The starting design is a nanobody (VHH) modelled against the strands and adjoining loops of a bacterial BIG2 domain-containing protein.

Target sequence: MRRIRLTALLLLVACDNPMTIPVAMSISISPAELSFTAIGQTASVIATVKDQNGAPMAAMIEWMTTDESVASISSEGPVSSITVTSAGTGTATIVASSHPVAVSAAVTVVQDSGATTTLPSADRG

Starting nanobody: QVQLQESGGGLVQAGGSLRLSCAASGNIDRFGFRGWYRQAPGKEREFVAAISYFGFTLYADSVKGRFTISRDNAKNTVYLQMNSLKPEDTAVYYCASFNKGYWGQGTQVTVSS

Co-folded model of the target and the binder:
Amino acid sequence: MRRIRLTALLLLVACDNPMTIPVAMSISISPAELSFTAIGQTASVIATVKDQNGAPMAAMIEWMTTDESVASISSEGPVSSITVTSAGTGTATIVASSHPVAVSAAVTVVQDSGATTTLPSADRG
Amino acid sequence: QVQLQESGGGLVQAGGSLRLSCAASGNIDRFGFRGWYRQAPGKEREFVAAISYFGFTLYADSVKGRFTISRDNAKNTVYLQMNSLKPEDTAVYYCASFNKGYWGQGTQVTVSS
């Protein structure tokens, strides 16, 4: 009886430490590279913030594109997931930030013009 | 309505400094990035600097170490301190709220050699 109660009390004190506040220590982005083969394609991008113990944490995430004419984004935040849309050929960088940490994903947009028509044994297009 | 009001542009000799300001009035979004683009005659618009509501800063490589972006959220104002100016910094500078279509009218910065 007393050992169970003491253990339960110690566990409550050890598990409920109000001075331990999650702090954003890292942020990851998935995928970290986006390759589009035409204009008007979309992909989902997710950012995850982890605290000082490596545990995922809730965080407000701010998003931008370095070139909206190449890659546009569905939201600047505070969401953890956005849709990226290919808007034009070229390259751009998607940045996700939860201050003081940030991470980026590289975007490449090309216009595929029939690479399959170059098959050497069968030119069927 | 949202209005962006720019100040601080002008003519300066190479090596000089200018400070641009962009005050926003009305209901502007609190989240996301505000910052600056520039466009020189005959060239594409290029990204210069951005600052998030929570203070994360991002710079184009061509301006790192010379330009500093800052923000006063109580005044809804974004600043661009431009030091060690070069003739290639000559452009119209636009304050923007990225992805929202809010733009200043642009301010001319001319750096003479």

All structures here are predictions, and every effect on binding is computed from them rather than measured. Residues are numbered sequentially along each chain, not by an antibody scheme.

The binder surrounds the target's Glu62 with hydrogen bonds from the Ser52 side chain and the backbones of Gly32 and Tyr53. Its Phe33, Phe47, Ala50 and Leu58 gather around the target's Met64. Farther out, the binder's Phe31 and Phe54 lie against target Met60, its Phe56 covers Ser97 and Ala102, its Asn99 meets Ile73 and Glu76, and its Arg45 forms a salt bridge with Glu68.

## Variant 1: G32S and L58A

Q: What happens with G32S in CDR1 and L58A in CDR2?

A: The variant scores far below the starting design. Gly32 had bonded to target Glu62 and Leu58 had touched target Met64, but now no reliable pose emerges, and neither mutation can be singled out.

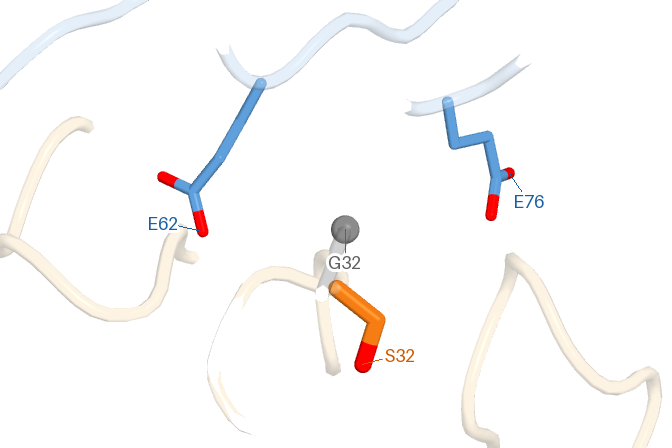
G32S beside target Glu62 and Glu76, with the old side chain gray, the new one orange and target residues blue. Dashes in these pictures mark polar contacts in a single prediction; the text goes by what most predictions agree on, which may be fewer bonds.

## Variant 2: L58H

Q: How does L58H fare alone?

A: It underperforms the starting design in silico. A polar ring may suit the target's greasy Met64 less well than leucine does, although the complex is too uncertain to show this.

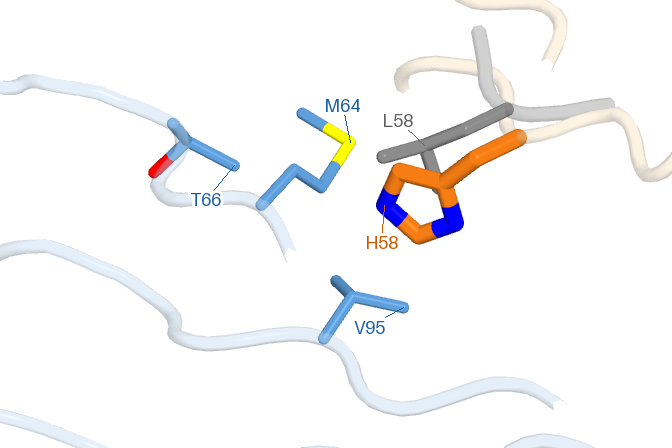
L58H with target Met64, Thr66 and Val95.

## Variant 3: Y53M and F56Y

Q: What do Y53M and F56Y do together in CDR2?

A: The modelled interface improves, making this the running best. Met53 keeps the backbone hydrogen bond to target Glu62, which needs no aromatic ring, and Tyr56 still covers target Ser97 and Ala102. The gains appear nearby: binder Phe31 reaches target Glu62 and Gly77, and the backbone of binder Phe54 bonds to target His99. Either mutation could be responsible.

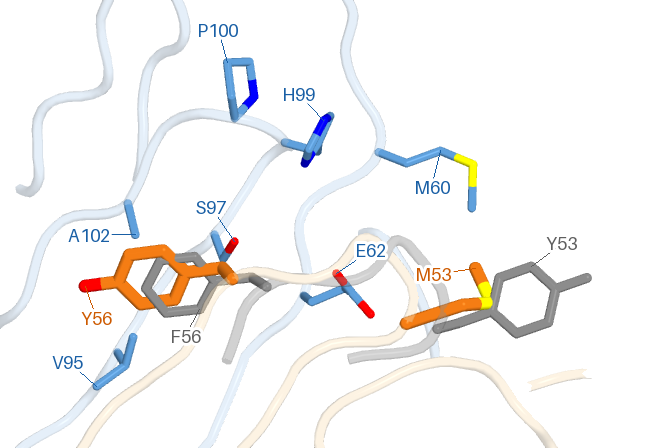
Y53M and F56Y among target residues including Glu62, Ser97, His99 and Ala102.

## Variant 4: L58Q

Q: With those two mutations carried forward, what does L58Q do?

A: The variant is less likely to bind, by the model. Leu58 only grazes target Met64, Thr66 and Val95 in the running best, whereas Gln58 rests against Val95. Closer contact does not pay here, perhaps because an amide is a poor partner for valine.

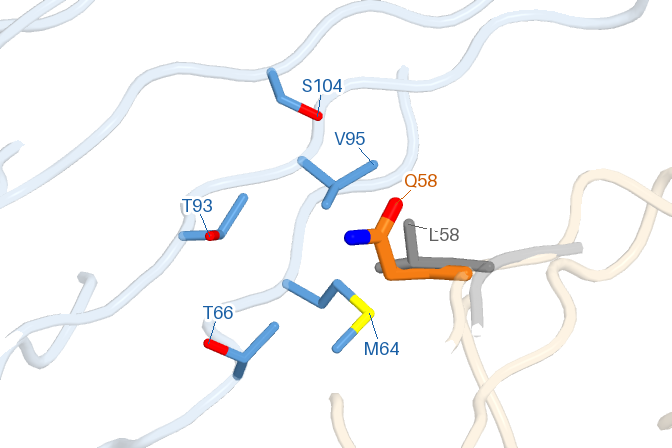
L58Q near target Met64, Thr66 and Val95.

## Variant 5: G32S

Q: What does G32S do by itself?

A: It scores below the running best. The backbone hydrogen bond to target Glu62 disappears, and serine merely brushes target Glu76. The contacts recently gained by binder Phe31 and Phe54 also vanish, suggesting that the fit depends on glycine's small size or flexibility.

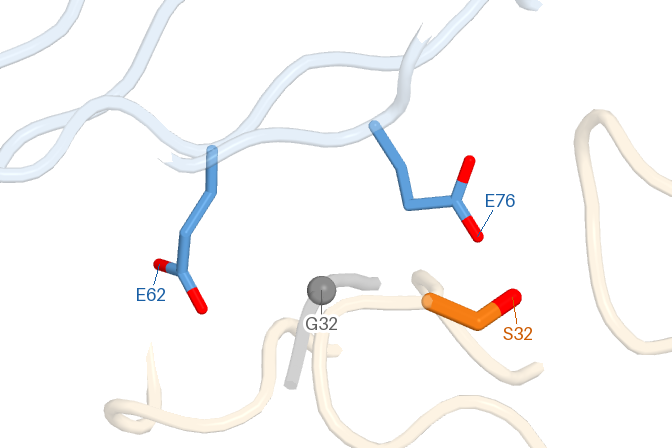
G32S with target Glu62 and Glu76.

## Variant 6: F54G and L58Y

Q: What if CDR2 loses one ring through F54G and gains another through L58Y?

A: This variant scores far above the running best and replaces it. Gly54 gives up phenylalanine's packing against target Met60, Glu62 and His99, but keeps the backbone bond to His99 and adds one to Glu62. Tyr58 settles onto target Thr66 and Val95, which leucine hardly reached. Both changes plausibly help, though their shares cannot be separated.

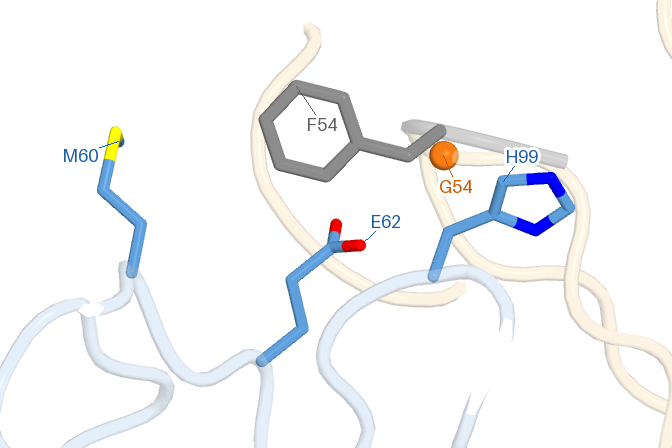
F54G beside target Met60, Glu62 and His99.

## Variant 7: N99G and K100F

Q: How does CDR3 respond to N99G with K100F?

A: The modelled interface deteriorates sharply. Asn99's hydrogen bond to the target's Trp63 backbone gives way to a Gly99 backbone bond with target Glu76. Phe100 lies against target Ser75 and Glu76 but cannot reproduce lysine's salt bridge to that acid, which may be part of the cost.

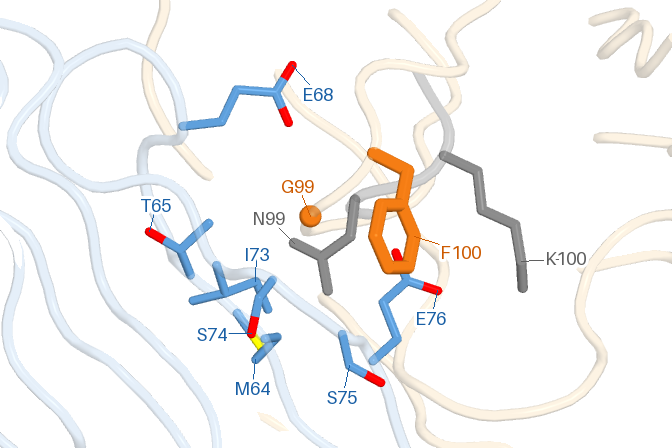
N99G and K100F near target Ile73, Ser75 and Glu76.

## Variant 8: N99M

Q: What about N99M, with the neighbouring lysine left in place?

A: It underperforms the running best in silico. Methionine still touches target Glu76 but loses asparagine's contact with Ile73 and its bond to the Trp63 backbone. Elsewhere, binder Ser52 stops bonding to target Glu62.

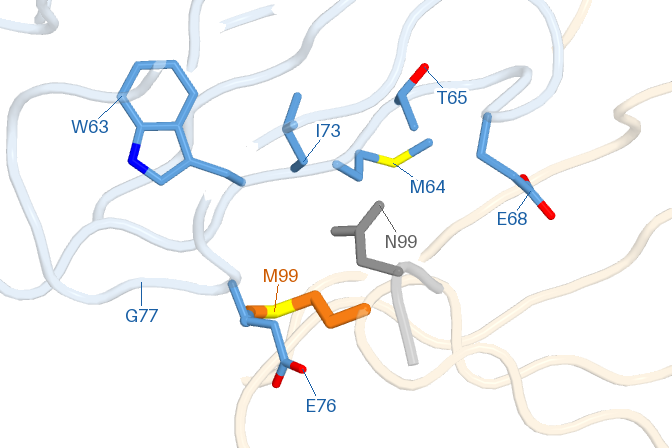
N99M among target residues including Trp63, Ile73 and Glu76.

## Variant 9: S52I and Y56D

Q: Where do S52I and Y56D, both in CDR2, leave the design?

A: By the model, it is far less likely to bind, and it cannot be placed with confidence. Isoleucine lacks the hydroxyl that bonded to target Glu62, while aspartate puts a charge where a ring covered target Ser97 and Ala102. Either could be damaging.

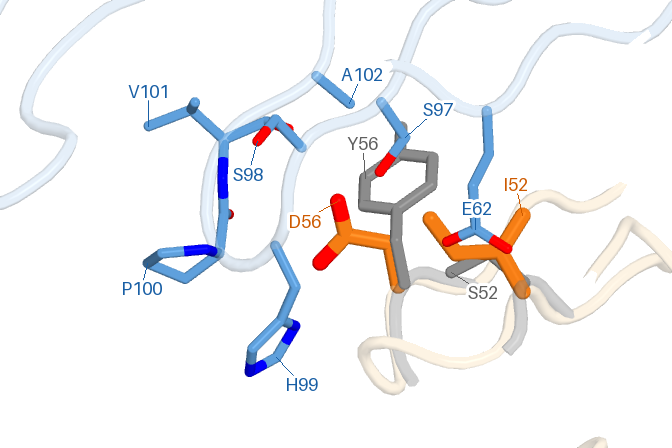
S52I and Y56D, laid onto the earlier design's pose, near target Glu62, Ser97 and Ala102.

## Variant 10: F31N and F33T

Q: What follows from F31N and F33T in CDR1?

A: The variant scores far below the running best, with no dependable pose. Phe31 had spanned target Met60, Glu62 and the loop from Glu76 to Pro78, while Phe33 had covered target Glu62, Trp63, Met64 and Ser97. Small polar side chains probably cannot replace so much packing surface.

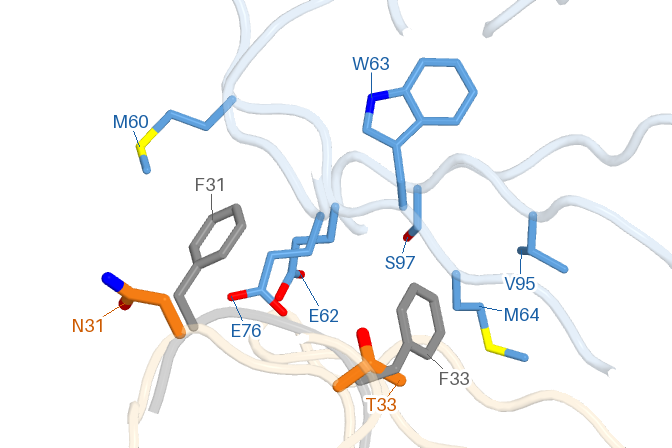
F31N and F33T, laid onto the earlier design's pose, near target Met60, Glu62, Trp63 and Met64.

## Variant 11: G54D

Q: How does G54D in CDR2 compare?

A: It underperforms by a wide margin in silico. Asp54 keeps the backbone bond to target Glu62 but touches target His99 without bonding to it. Its carboxylate also sits close to that of Glu62, so repulsion is a likely cause.

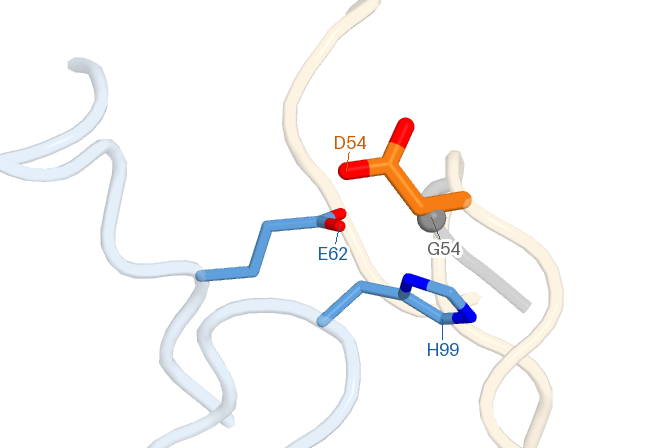
G54D with target Glu62 and His99.

## Variant 12: K100R

Q: What does K100R, one positive side chain for another, do in CDR3?

A: The modelled interface deteriorates. Lysine lies along target Glu76 and forms a salt bridge, whereas arginine scarcely meets it. The shape of the side chain seems to matter as well as its charge.

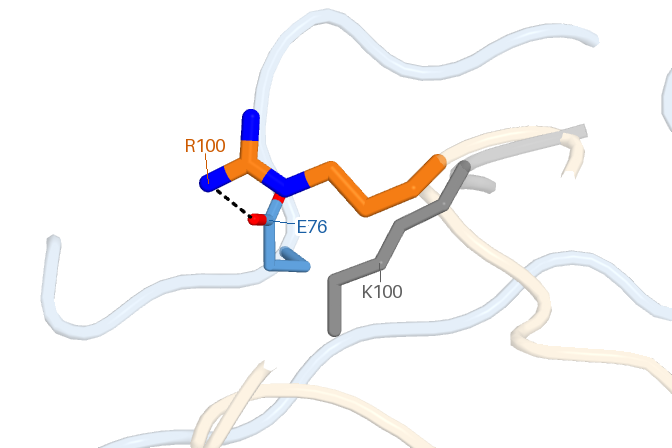
K100R beside target Glu76.

## Variant 13: N99Y

Q: How does the design fare with N99Y?

A: It scores about level with the running best, which stays unchanged. Tyrosine trades asparagine's target contacts for one with Gly77. Binder Ser52 and Gly54 lose their bonds to target Glu62, but binder Phe33 gains target Val95 and binder Tyr37 bonds to the target's Thr65 backbone. These gains may supply compensation that N99M lacks.

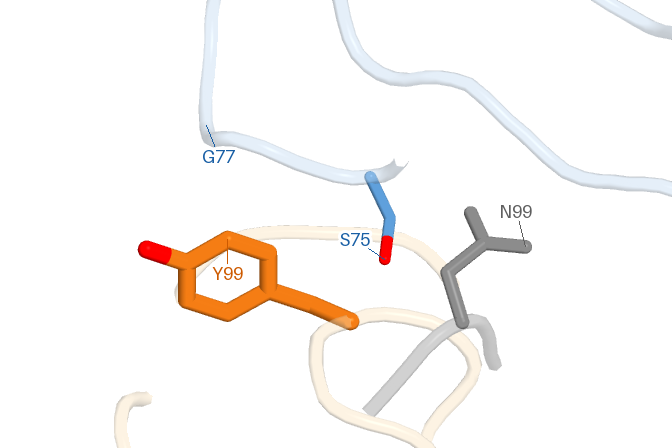
N99Y near target Ser75 and Gly77, with the old binder laid onto the new pose.

## Variant 14: G54H and Y58W

Q: What comes of enlarging two CDR2 residues with G54H and Y58W?

A: The variant is much less likely to bind, by the model. His54 touches target His99 but loses glycine's backbone bonds to it and to Glu62. Trp58 keeps target Val95 and exchanges Thr66 for Met64 and Ser104. The lost bonds are a plausible cause, though tryptophan is not tested alone.

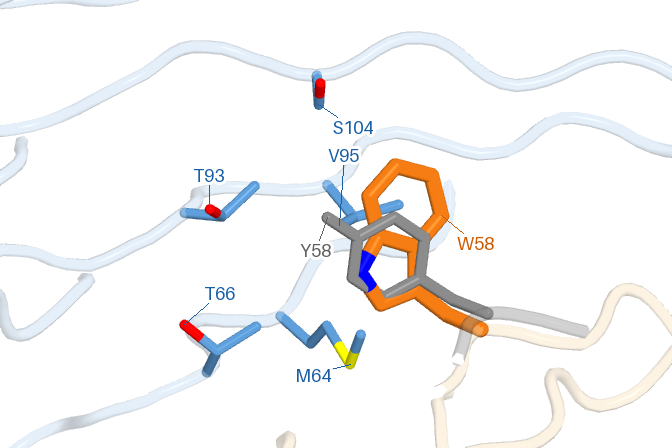
Y58W with target Met64, Thr66, Val95 and Ser104.

## Variant 15: S52T

Q: S52T adds a methyl group in CDR2. What is the result?

A: The modelled interface deteriorates greatly. Threonine touches target Glu62 without serine's hydrogen bond, and binder Phe31 loses target Glu62, Gly77 and Pro78. New contacts from binder Phe33 to target Val95 and binder Arg45 to target Glu68 do not compensate. The site appears to have little room beyond serine.

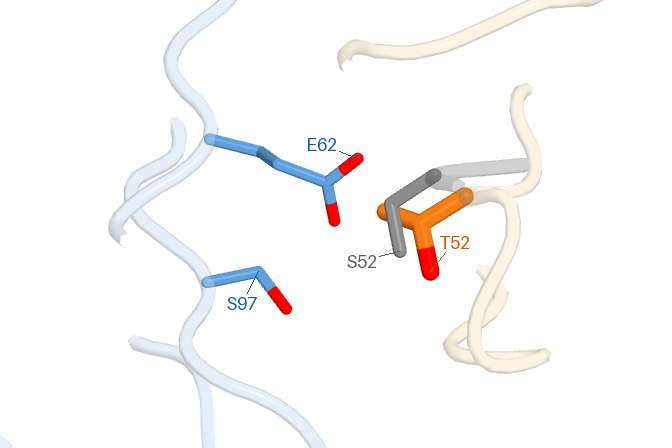
S52T beside target Glu62 and Ser97.

## Variant 16: D29N and G55Y

Q: What do D29N in CDR1 and G55Y in CDR2 bring?

A: The pair scores below the running best. Asn29 removes a negative charge near target Glu76, which would ordinarily be welcome. Tyr55 finds no lasting partner where glycine had skimmed target His99. These contacts do not clearly explain the decline.

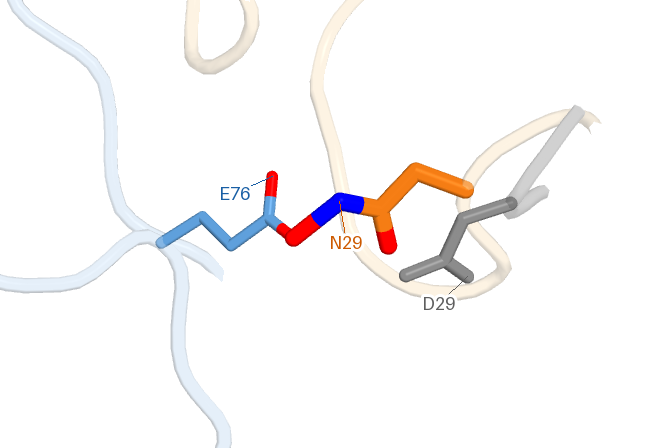
D29N near target Glu76.

## Variant 17: F98I

Q: What is the effect of F98I in CDR3?

A: It outperforms the running best in silico and is carried forward. Isoleucine rests on target Met64, as phenylalanine did. Binder Tyr58 now reaches Met64 too, and binder Asn99 bonds to the target's Thr65 backbone, though binder Phe33 leaves target Ser97. The smaller hydrophobic side chain may let its neighbours settle closer.

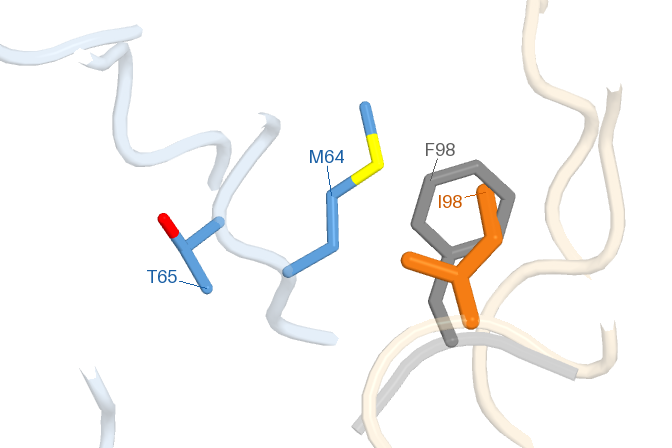
F98I with target Met64 and Thr65.

## Variant 18: S52Y and G55T

Q: How do S52Y and G55T play out in CDR2?

A: The variant scores far below the running best. Tyr52 abandons the hydrogen bond to target Glu62 for one to the His99 backbone, and lies against target Ser97, Pro100, Val101 and Ala102. Thr55 makes no stable contact. The binder shifts, and its Phe31 loses target Glu62, Glu76 and Gly77, so the new contacts apparently cost more than they return.

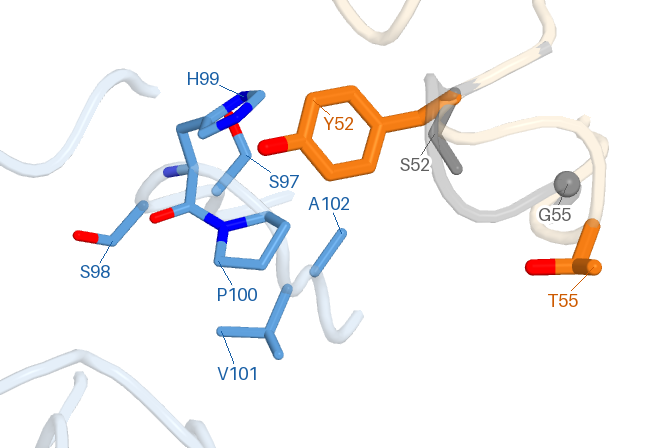
S52Y and G55T near target Ser97 through Ala102, with the old binder laid onto the new pose.

## The best design and its lessons

Variant 17 is the overall best, carrying Y53M, F54G, F56Y, L58Y and F98I. It scores far above the starting design, and its interface is predicted with confidence.

Final nanobody: QVQLQESGGGLVQAGGSLRLSCAASGNIDRFGFRGWYRQAPGKEREFVAAISMGGYTYYADSVKGRFTISRDNAKNTVYLQMNSLKPEDTAVYYCASINKGYWGQGTQVTVSS

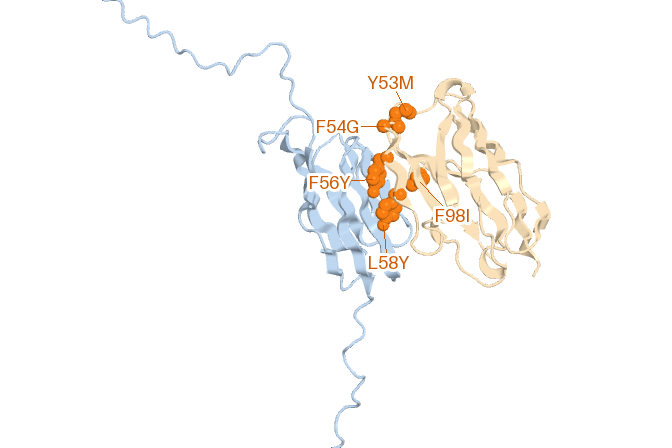
The whole final complex, with the target pale blue, the binder pale orange and side chains that differ from the start as orange spheres.

The predictions favor a binder that rings the target's Glu62 with hydrogen bonds, from Ser52 and the backbones of Gly32, Met53 and Gly54. Small residues suit this site: glycine at binder positions 32 and 54, and serine at 52. Even slight added bulk at 32 or 52 is disfavored, as is an acid at 54.

They also favor hydrophobic cover for the target's Met64, supplied by binder Phe33, Phe47, Ala50, Tyr58 and Ile98, with isoleucine preferred to phenylalanine at 98. Binder Tyr56 and Tyr58 extend that cover over target Val95, while binder Phe31 lies along the target loop from Glu76 to Pro78. Histidine and glutamine are disfavored at 58, as is replacing both Phe31 and Phe33 with small polar residues.

Beside the target's Glu76, the model prefers lysine to arginine at binder position 100, and asparagine or tyrosine to methionine at 99. Above all, the predictions favor keeping the close fit around the target's Glu62 over crowding it with larger side chains that reach for new contacts.